The target is an alpha/beta hydrolase fold-3 domain-containing protein from Bacillota, or possibly one domain of it: MEGYLASDIFFVGDSAGAGIELATMLKIKDEGGMLPAGCVAFSPCTDMTLSSDSLRTRAKADPCTPKGANETYTSYYVGDGDSTHPYASPLFGDLNGLPPIMIHVGNDETLLDDSVRFAEKASKAGVEMHLKVWKGMFHCFPLLAPMFVEATKALDEACLFIREKMFYEERM

The starting binder is an antibody Fv, with heavy and light variable chains: VH: QVQLVQSGAEVKKPGASVKVSCKASGYTFTYDYINWVRQAPGQGLEWMGLIPMNGVTINYAQKLQGRVTMTTDTSTSTAYMELRSLRSDDTAVYYCARQYLSDYLDYWGQGTLVTVSS VL: DIQMTQSPSSLSASVGDRVTITCKASQNITYLDGWYQQKPGKAPKRLIYSTDNLDSGVPSRFSGSGSGTEFTLTISNLQPEDFATYYCQQELPFRQTFGQGTKLEIK

Here is the predicted structure of the unmutated complex.
């Protein structure tokens, strides 16, 4: 981004894209680059090993993820590669030093525990981590705004977070 | 049945610390936050901070940064709030309140009176 | 931060009256997270969540409404047990904001 500082950049993504943005931050950190001011992730894919319990316990509740979809996605993304590599599965990376992260995830989605496990690990590593699990909500529900007030609320919270992290530090 | 039971009233001198407990029962601790809210005599409700039971960043009210520590013990389903360097204007009733998923402050503890006097 | 300003700070009313309490946010919010009732010496009790949803066991004479920056709690056919202090509450990302409270007193 020409003419911008890294502190003027914010990552926003959903599902596989959110997983990629988390992995990208790990790669930037590992290469000594300038990290963005923060990240918003909706329902991120963080564990390509598919070891999250919610893949089983939320399978019936998730209206958006067909049976086998997560397995199909991981087979295309990882192929014969190492599914535990941090750039495929950011859950397994060294999360120390990542910028502030906000995650929104539905309670009724198969990727629930990808978010919960990532947030717990990030928080223990000292990352400013904001996880919100939404009662009765599902995979990537914020993208359906304004159809649900919950979706609109999640987007408004994300916008507030972005404003606070990009502009508060510049004014201080 | 969800229930939050707090520790008993305390009398402290200025400069001391107080640690209030909040024991939860009647539900699991998954996806829960315990919020702490205080109320000085004759005053409104003042949010102090929250602590997740399940591994997210602890958030404190900016006014209390540096003086407050919130912890949990998952083996006893108990949350703790410690306020240090007490002043007379810290005299208040201290409440814990549950946040479950996106359900905010649906259950409250009975309150703990902390009196700070010389 | 978002400031929540309640009005009036206090009011007097009689049993059977209809009263309205207003909560104004310093900027647009999608919905108001809660309305709480507190009686002297007691913990607050949630009455309404997400602007207009009554909690279990709350009488239908309580109602909530509003959008954007302005939200109201209405109590119809006021009863003796309704004389209390009322607070609105808004969740910001991982922090809570309360209005300053409205004391409802018997005339």
């Amino acid at each position: 981004m020409e003419g911008y500082l890294a502190s003027d950049i914010f990552f926003v993504g959903d599902s596989a894209g959110a997983g990629i943005e988390l992995a990208t931050m790990l790669k930037i950190k590992d290469e000594g680059g300038m990290l963005p001011a923060g990240c918003v992730a909706f329902s991120p894919c963080t564990d390509m090993t598919l070891s999250s319990d919610s893949l089983r316990t939320r399978a019936k509740a998730d209206p958006c993820t067909p049976k086998g979809a997560n397995e199909t996605y991981t087979s295309y993304y990882v192929g014969d590669g190492d599914s535990t590599h941090p750039y495929a599965s950011p859950l397994f990376g060294d999360l120390n030093g990542l910028p502030p992260i906000m995650i929104h995830v539905g309670n009724d989605e198969t990727l629930l525990d990808d978010s919960v496990r990532f947030a717990e690990k990030a928080s223990k590593a000292g990352v400013e981590m904001h996880l919100k699990v939404w009662k009765g909500m599902f995979h990537c529900f914020p993208l359906l705004a304004p159809m649900f007030v919950e979706a609109t609320k999640a987007l408004d919270e994300a916008c507030l977070f972005i404003r606070e992290k990009m502009f508060y530090e510049e004014r201080m | 049945q969800v229930q939050l039971v707090q520790s008993g009233a305390e009398v402290k001198k200025p400069g001391a610390s107080v640690k209030v407990s909040c024991k939860a029962s009647g539900y699991t601790f998954t996806y829960d936050y315990i919020n702490w809210v205080r109320q000085a005599p004759g005053q409104g409700l003042e949010w102090m901070g929250l602590i997740p039971m399940n591994g997210v960043t602890i958030n404190y009210a900016q006014k209390l940064q540096g003086r407050v520590t919130m912890t949990t013990d998952t083996s006893t389903s108990t949350a703790y709030m410690e306020l240090r360097s007490l002043r007379s204007d810290d005299t208040a009733v201290y409440y814990c309140a549950r946040q479950y998923l996106s359900d905010y402050l649906d259950y409250w503890g009975q309150g703990t009176l902390v009196t700070v006097s010389s | 931060d978002i400031q929540m300003t309640q009005s009036p700070s206090s009011l007097s009313a009689s049993v059977g009256d209809r009263v309205t309490i207003t909560c104004k946010a310093s900027q647009n919010i999608t919905y108001l997270d809660g309305w709480y009732q507190q009686k002297p010496g007691k913990a607050p009790k949630r009455l309404i969540y997400s602007t207009d949803n009554l909690d279990s066991g709350v009488p239908s004479r309580f109602s909530g409404s509003g959008s954007g920056t302005e939200f109201t709690l209405t109590i119809s056919n006021l009863q003796p047990e309704d004389f209390a202090t009322y607070y609105c509450q808004q969740e910001l990302p991982f922090r809570q904001t309360f209005g300053q409270g409205t004391k409802l007193e018997i005339k």

Numbering is sequential along each chain. Nothing here has been made or measured: structures and outcomes alike are computed.

The site centers on a target strand running from Met129 to Trp134 and on Lys135 just beyond it. The heavy chain covers this strand and the helix bearing Val116 and Ser123. The light chain reaches from the strand to another helix, which displays Val149, Lys153, Glu157 and Leu160. Each mutant is compared with the parent sequence, meaning the best design up to that point.

The first mutant is heavy Leu101Thr + light Thr30Val. Heavy Leu101, in CDR-H3, lies against the target's Val133 and Lys135. Light Thr30, in CDR-L1, touches target Val149, Thr152 and Lys153 and hydrogen-bonds to Asp156. The mutant is superior by the score and becomes the parent sequence. The new threonine retains only Val133, while the valine trades the hydrogen bond for simple contact with Asp156. Heavy Tyr31 also picks up target Glu120 and Leu131. Valine resembles threonine in shape, which probably preserves the fit, but neither mutation can be credited alone.

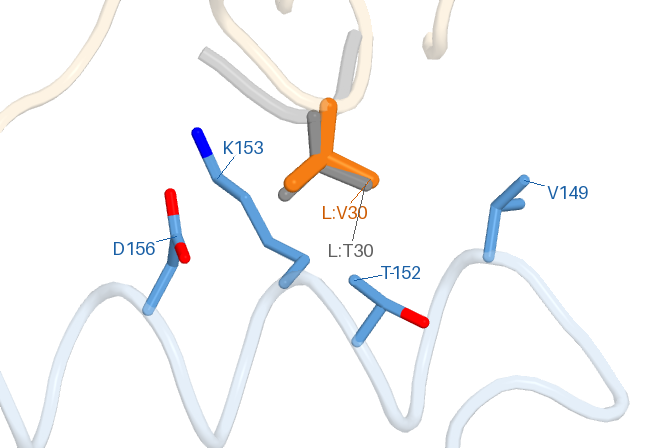
Light Thr30Val beside target Val149, Thr152, Lys153 and Asp156, with the old side chain gray, the new one orange and target residues blue. The close-ups each come from a single predicted structure, whose polar contacts are dashed; the text counts only contacts that most of the models share.

In heavy Tyr33Ile + light Tyr31Pro, two aromatic residues change. Heavy Tyr33, in CDR-H1, hydrogen-bonds to the target backbone at Met129 and Leu131, and light Tyr31 rests on target Val149 and Lys153. The predicted effect is strongly negative. The isoleucine finds no lasting partner, the proline only grazes target Asp156, and the binder shifts. Proline offers less surface than tyrosine and restricts the backbone, so it may disturb CDR-L1, although its share of the loss is unknown.

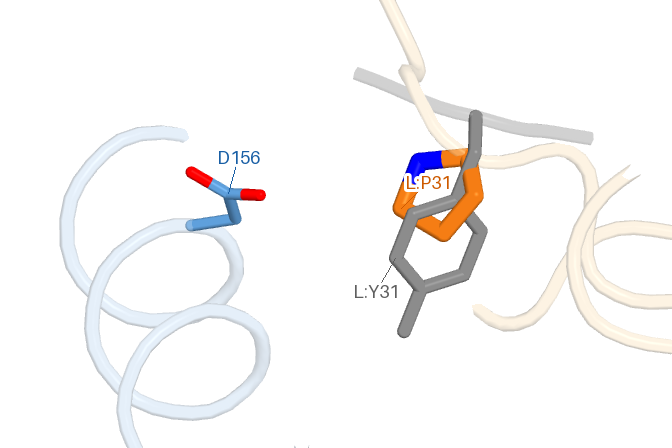
Light Tyr31Pro near target Asp156, with the old binder laid onto the new pose.

Heavy Tyr31Arg + light Leu92Arg introduces two positive charges. Heavy Tyr31 lies across target Ala119, Glu120, Ser123 and Leu131, whereas light Leu92, in CDR-L3, just brushes target Leu160. This mutant comes out behind in the prediction. Heavy Arg31 forms a salt bridge with target Asp113 but also approaches the like-charged Arg58, and light Arg92 hardly reaches target Glu157. The binder moves, and light Arg95 loses its salt bridge to target Glu164. The new ion pair apparently fails to offset the other changes.

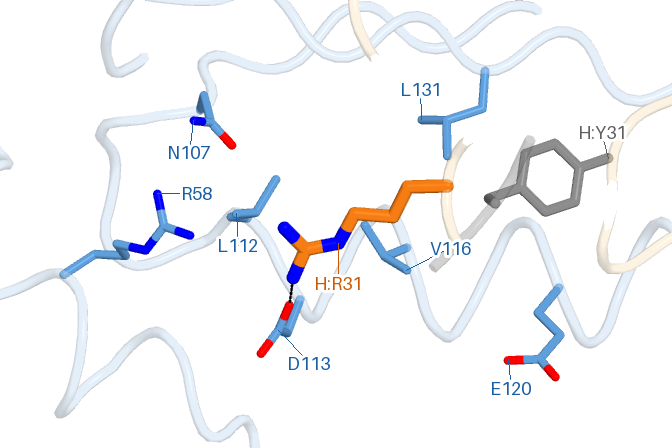
Heavy Tyr31Arg among target Arg58, Asn107, Leu112, Asp113, Val116, Glu120 and Leu131.

Light Asp33Ser alters a CDR-L1 residue that forms a salt bridge with target Lys153. By the score, the mutant is inferior. Serine makes only glancing contact with the lysine. Since nothing else is mutated, the likely cause is the missing carboxylate, whose charge a hydroxyl cannot supply.

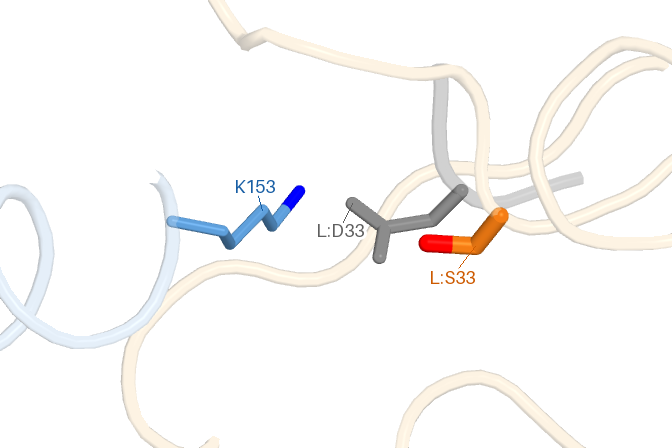
Light Asp33Ser beside target Lys153.

Light Glu91Arg reverses a charge in CDR-L3, where the glutamate pairs with target Lys132 but also sits near the acidic Glu157. The mutant comes out far behind in the prediction. No reliable binding arrangement emerges, so its contacts cannot be read. Presumably the target lysine needs an acidic partner here, and arginine offers repulsion instead.

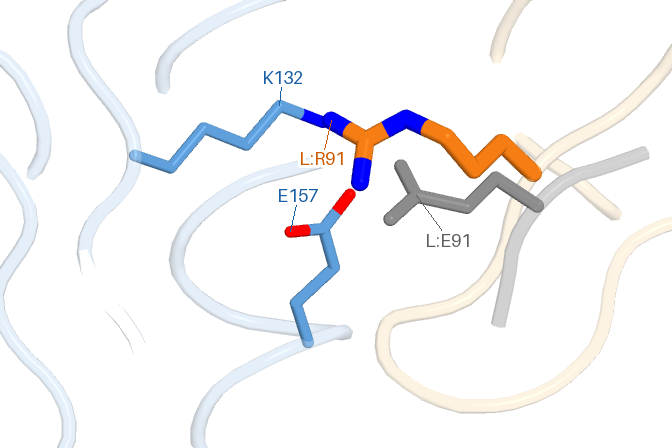
Light Glu91Arg with target Lys132 and Glu157.

Heavy Ser102Thr adds a methyl group in CDR-H3. The serine hydrogen-bonds to the target backbone at Lys135, and its own backbone bonds to that of target Val133. The predicted effect is neutral, and the parent sequence stands. Threonine preserves both bonds and adds contact with target Lys132 and Trp134. The binder shifts, taking heavy Tyr31 from target Glu120 and Leu131 toward Leu112 and Asp113. Either small hydroxyl residue seems able to serve this strand.

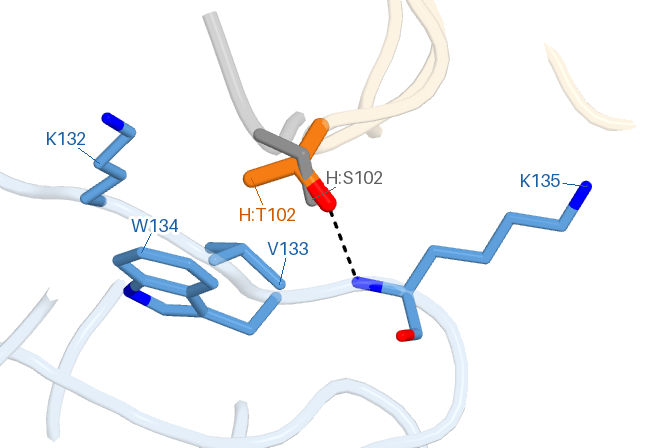
Heavy Ser102Thr along target Lys132, Val133, Trp134 and Lys135.

Light Pro93Leu changes a CDR-L3 residue seated against target Met102, Glu157 and Leu160. The mutant comes out ahead in the prediction and is the new parent sequence. Leucine gives up Met102 but stays against Glu157 and Leu160, and its backbone now hydrogen-bonds to Glu157. Proline has no amide hydrogen to donate, so freeing that group plausibly explains the gain. The binder also shifts, with heavy Tyr31 again moving to target Leu112 and Asp113, and heavy Asp103 settling against target Lys135.

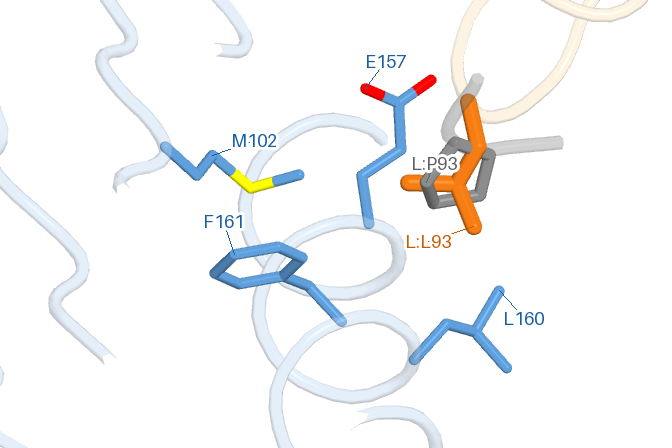
Light Pro93Leu among target Met102, Glu157, Leu160 and Phe161.

Heavy Tyr100Ser + heavy Thr101Phe moves aromatic bulk one place along CDR-H3. The tyrosine skims target Arg58 and Asn107, and the threonine touches target Asn107 and Val133. The mutant is level with the parent sequence by the score and is not kept. Serine makes no persistent contact, phenylalanine meets target Asn107 and Lys135, and heavy Asp103 loses its salt bridge to Lys135. Gains and losses may cancel, or these contacts may count for little.

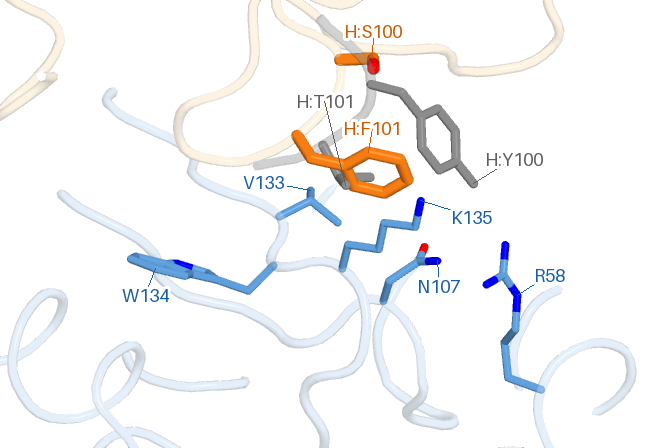
Heavy Tyr100Ser + heavy Thr101Phe near target Arg58, Asn107, Val133, Trp134 and Lys135.

Heavy Tyr31Glu replaces a ring that now lies on target Leu112 and Val116 and hydrogen-bonds to Asp113. The prediction shows no real change, so tyrosine stays. Glutamate loses those contacts and brings its negative charge close to Asp113. The contacts do not explain this tolerance, which suggests that the position contributes less than it appears to.

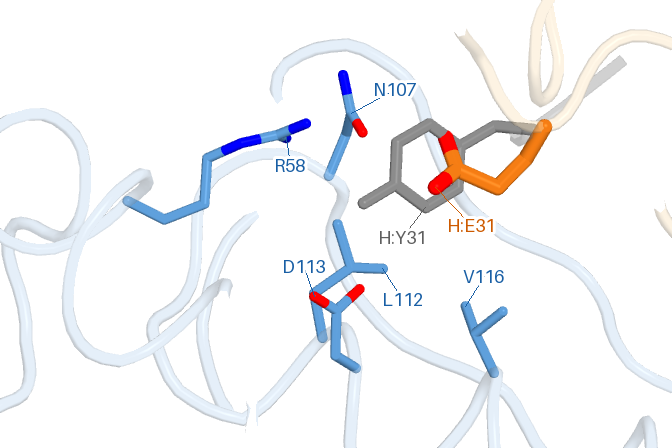
Heavy Tyr31Glu among target Arg58, Asn107, Leu112, Asp113 and Val116.

Heavy Thr101Met + light Val30Thr revisits two positions. Heavy Thr101 touches target Asn107 and Val133, and light Val30 touches target Val149, Thr152 and Lys153. The mutant comes out about even in the prediction and is set aside. Methionine extends its reach to target Lys135, while threonine keeps the valine's neighbors and restores the hydrogen bond to Asp156. Burying polar groups costs them their bonds to water, which may be why the restored bond brings no evident benefit.

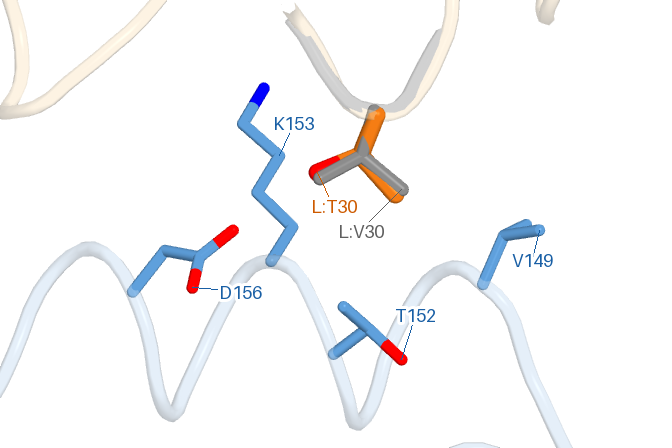
Light Val30Thr beside target Val149, Thr152, Lys153 and Asp156.

Heavy Val56Ile + light Val30Thr pairs the same light-chain mutation, against the same helix, with a change in CDR-H2, where heavy Val56 touches target Ser123. The predicted effect is negligible, leaving the parent sequence in place. Isoleucine also reaches target Leu131, and threonine again bonds to Asp156. Two neutral mutants containing light Thr30 suggest that valine and threonine are nearly interchangeable there.

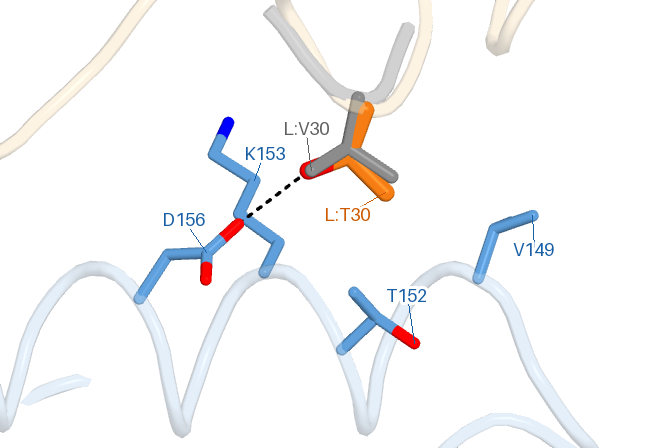
Light Val30Thr with target Val149, Thr152, Lys153 and Asp156.

Light Glu91Leu puts a nonpolar side chain where glutamate now forms salt bridges with both target Lys132 and Lys153, still close to Glu157. The mutant is greatly inferior by the score. The backbone hydrogen bond to Lys153 survives, but the salt bridges vanish. Light Ile29 and Tyr31 gain backbone bonds to that lysine, while light Leu93 exchanges target Glu157 for Phe161 and heavy Tyr31 leaves target Leu112 and Asp113. With both leucine and arginine faring poorly, the negative charge seems to be what matters, despite the acidic neighbor.

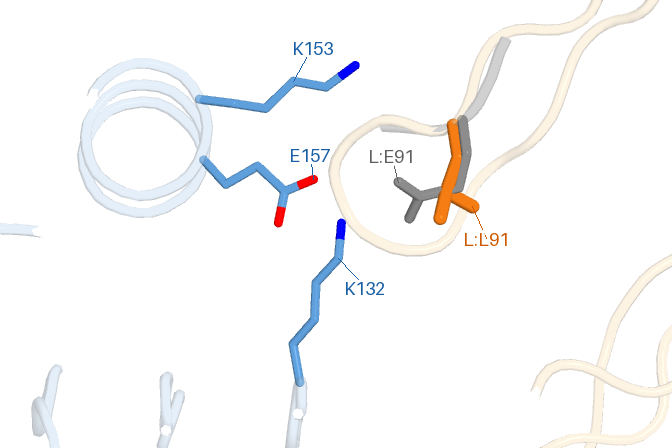
Light Glu91Leu among target Lys132, Lys153 and Glu157.

Heavy Tyr33Ser + heavy Thr57Arg changes two residues that hydrogen-bond to the target backbone, the tyrosine at Leu131 and the threonine, in CDR-H2, at Met129. The predicted effect is positive, and this mutant becomes the parent sequence. Both bonds disappear. Serine has no regular target contact, arginine lies against target His130, and heavy Val56 gains target Leu131. The smaller serine may let CDR-H2 settle differently, though the two mutations cannot be separated. Heavy Tyr33 is dispensable in this setting, which casts more suspicion on light Tyr31Pro in the earlier double mutant.

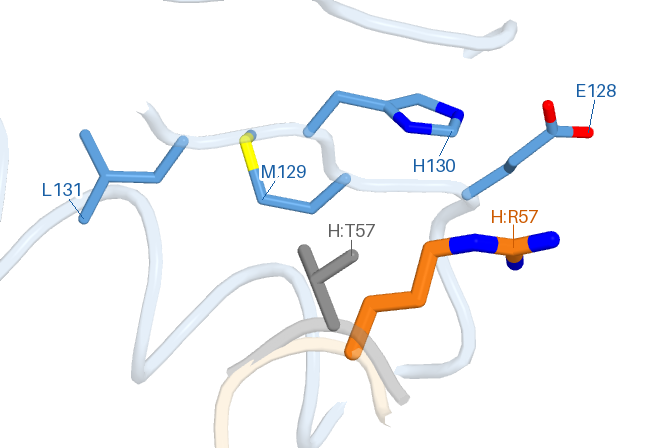
Heavy Thr57Arg near target Glu128, Met129, His130 and Leu131.

Heavy Gly55Thr + light Leu92Gln places polar side chains where the glycine, in CDR-H2, grazes target Ser123 and the leucine now contacts target Glu157 and Leu160. The mutant is neither superior nor inferior by the score, and it is not adopted. The threonine's backbone hydrogen-bonds to Ser123, glutamine retains only Leu160, and heavy Val56 gains target Met129. These small exchanges may simply balance.

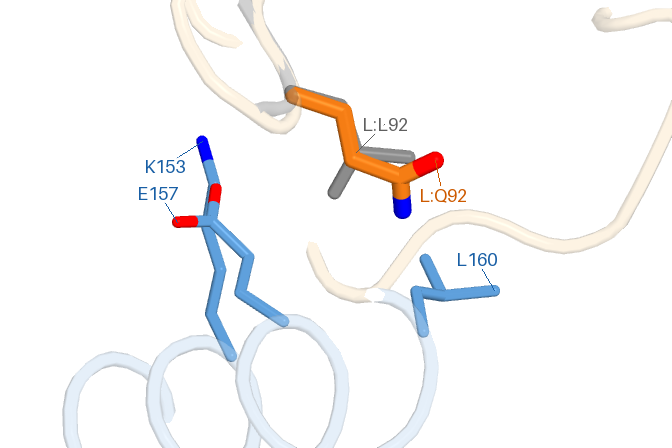
Light Leu92Gln beside target Lys153, Glu157 and Leu160.

The best design overall carries heavy Tyr33Ser + Thr57Arg + Leu101Thr and light Thr30Val + Pro93Leu. It comes out far ahead of the starting binder in the prediction, and its interface is modelled with confidence.

Its sequence is: VH: QVQLVQSGAEVKKPGASVKVSCKASGYTFTYDSINWVRQAPGQGLEWMGLIPMNGVRINYAQKLQGRVTMTTDTSTSTAYMELRSLRSDDTAVYYCARQYTSDYLDYWGQGTLVTVSS VL: DIQMTQSPSSLSASVGDRVTITCKASQNIVYLDGWYQQKPGKAPKRLIYSTDNLDSGVPSRFSGSGSGTEFTLTISNLQPEDFATYYCQQELLFRQTFGQGTKLEIK

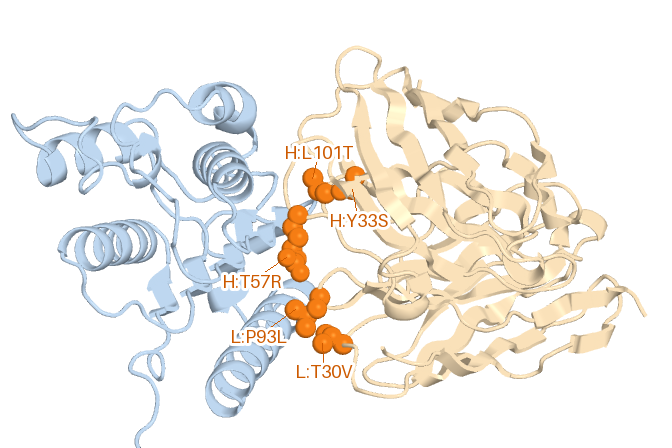
The whole final complex, with the target pale blue, the binder pale orange and side chains that differ from the start as orange spheres.

Against this target, the predictions most clearly favor acidic side chains facing its lysines: light Glu91 for Lys132 and Lys153, and light Asp33 for Lys153. They prefer leucine to proline at light 93, where the side chain meets target Leu160 and the backbone can bond to Glu157. Along the target strand, they accept serine or threonine at heavy 102 and favor heavy Ser33 and Arg57 as a pair. Light Tyr31 against target Val149 and Lys153 appears worth keeping, as does light Phe94 against the strand, although the latter is never varied.

The predictions allow more freedom at heavy 31 and 101, and either valine or threonine at light 30. They disfavor removing or reversing the light-chain charges at 33 and 91, combining heavy Ile33 with light Pro31, and adding arginines together at heavy 31 and light 92. An extra contact often leaves the predicted outcome unchanged, whereas each mutant that takes an acid away from Lys132 or Lys153 falls behind.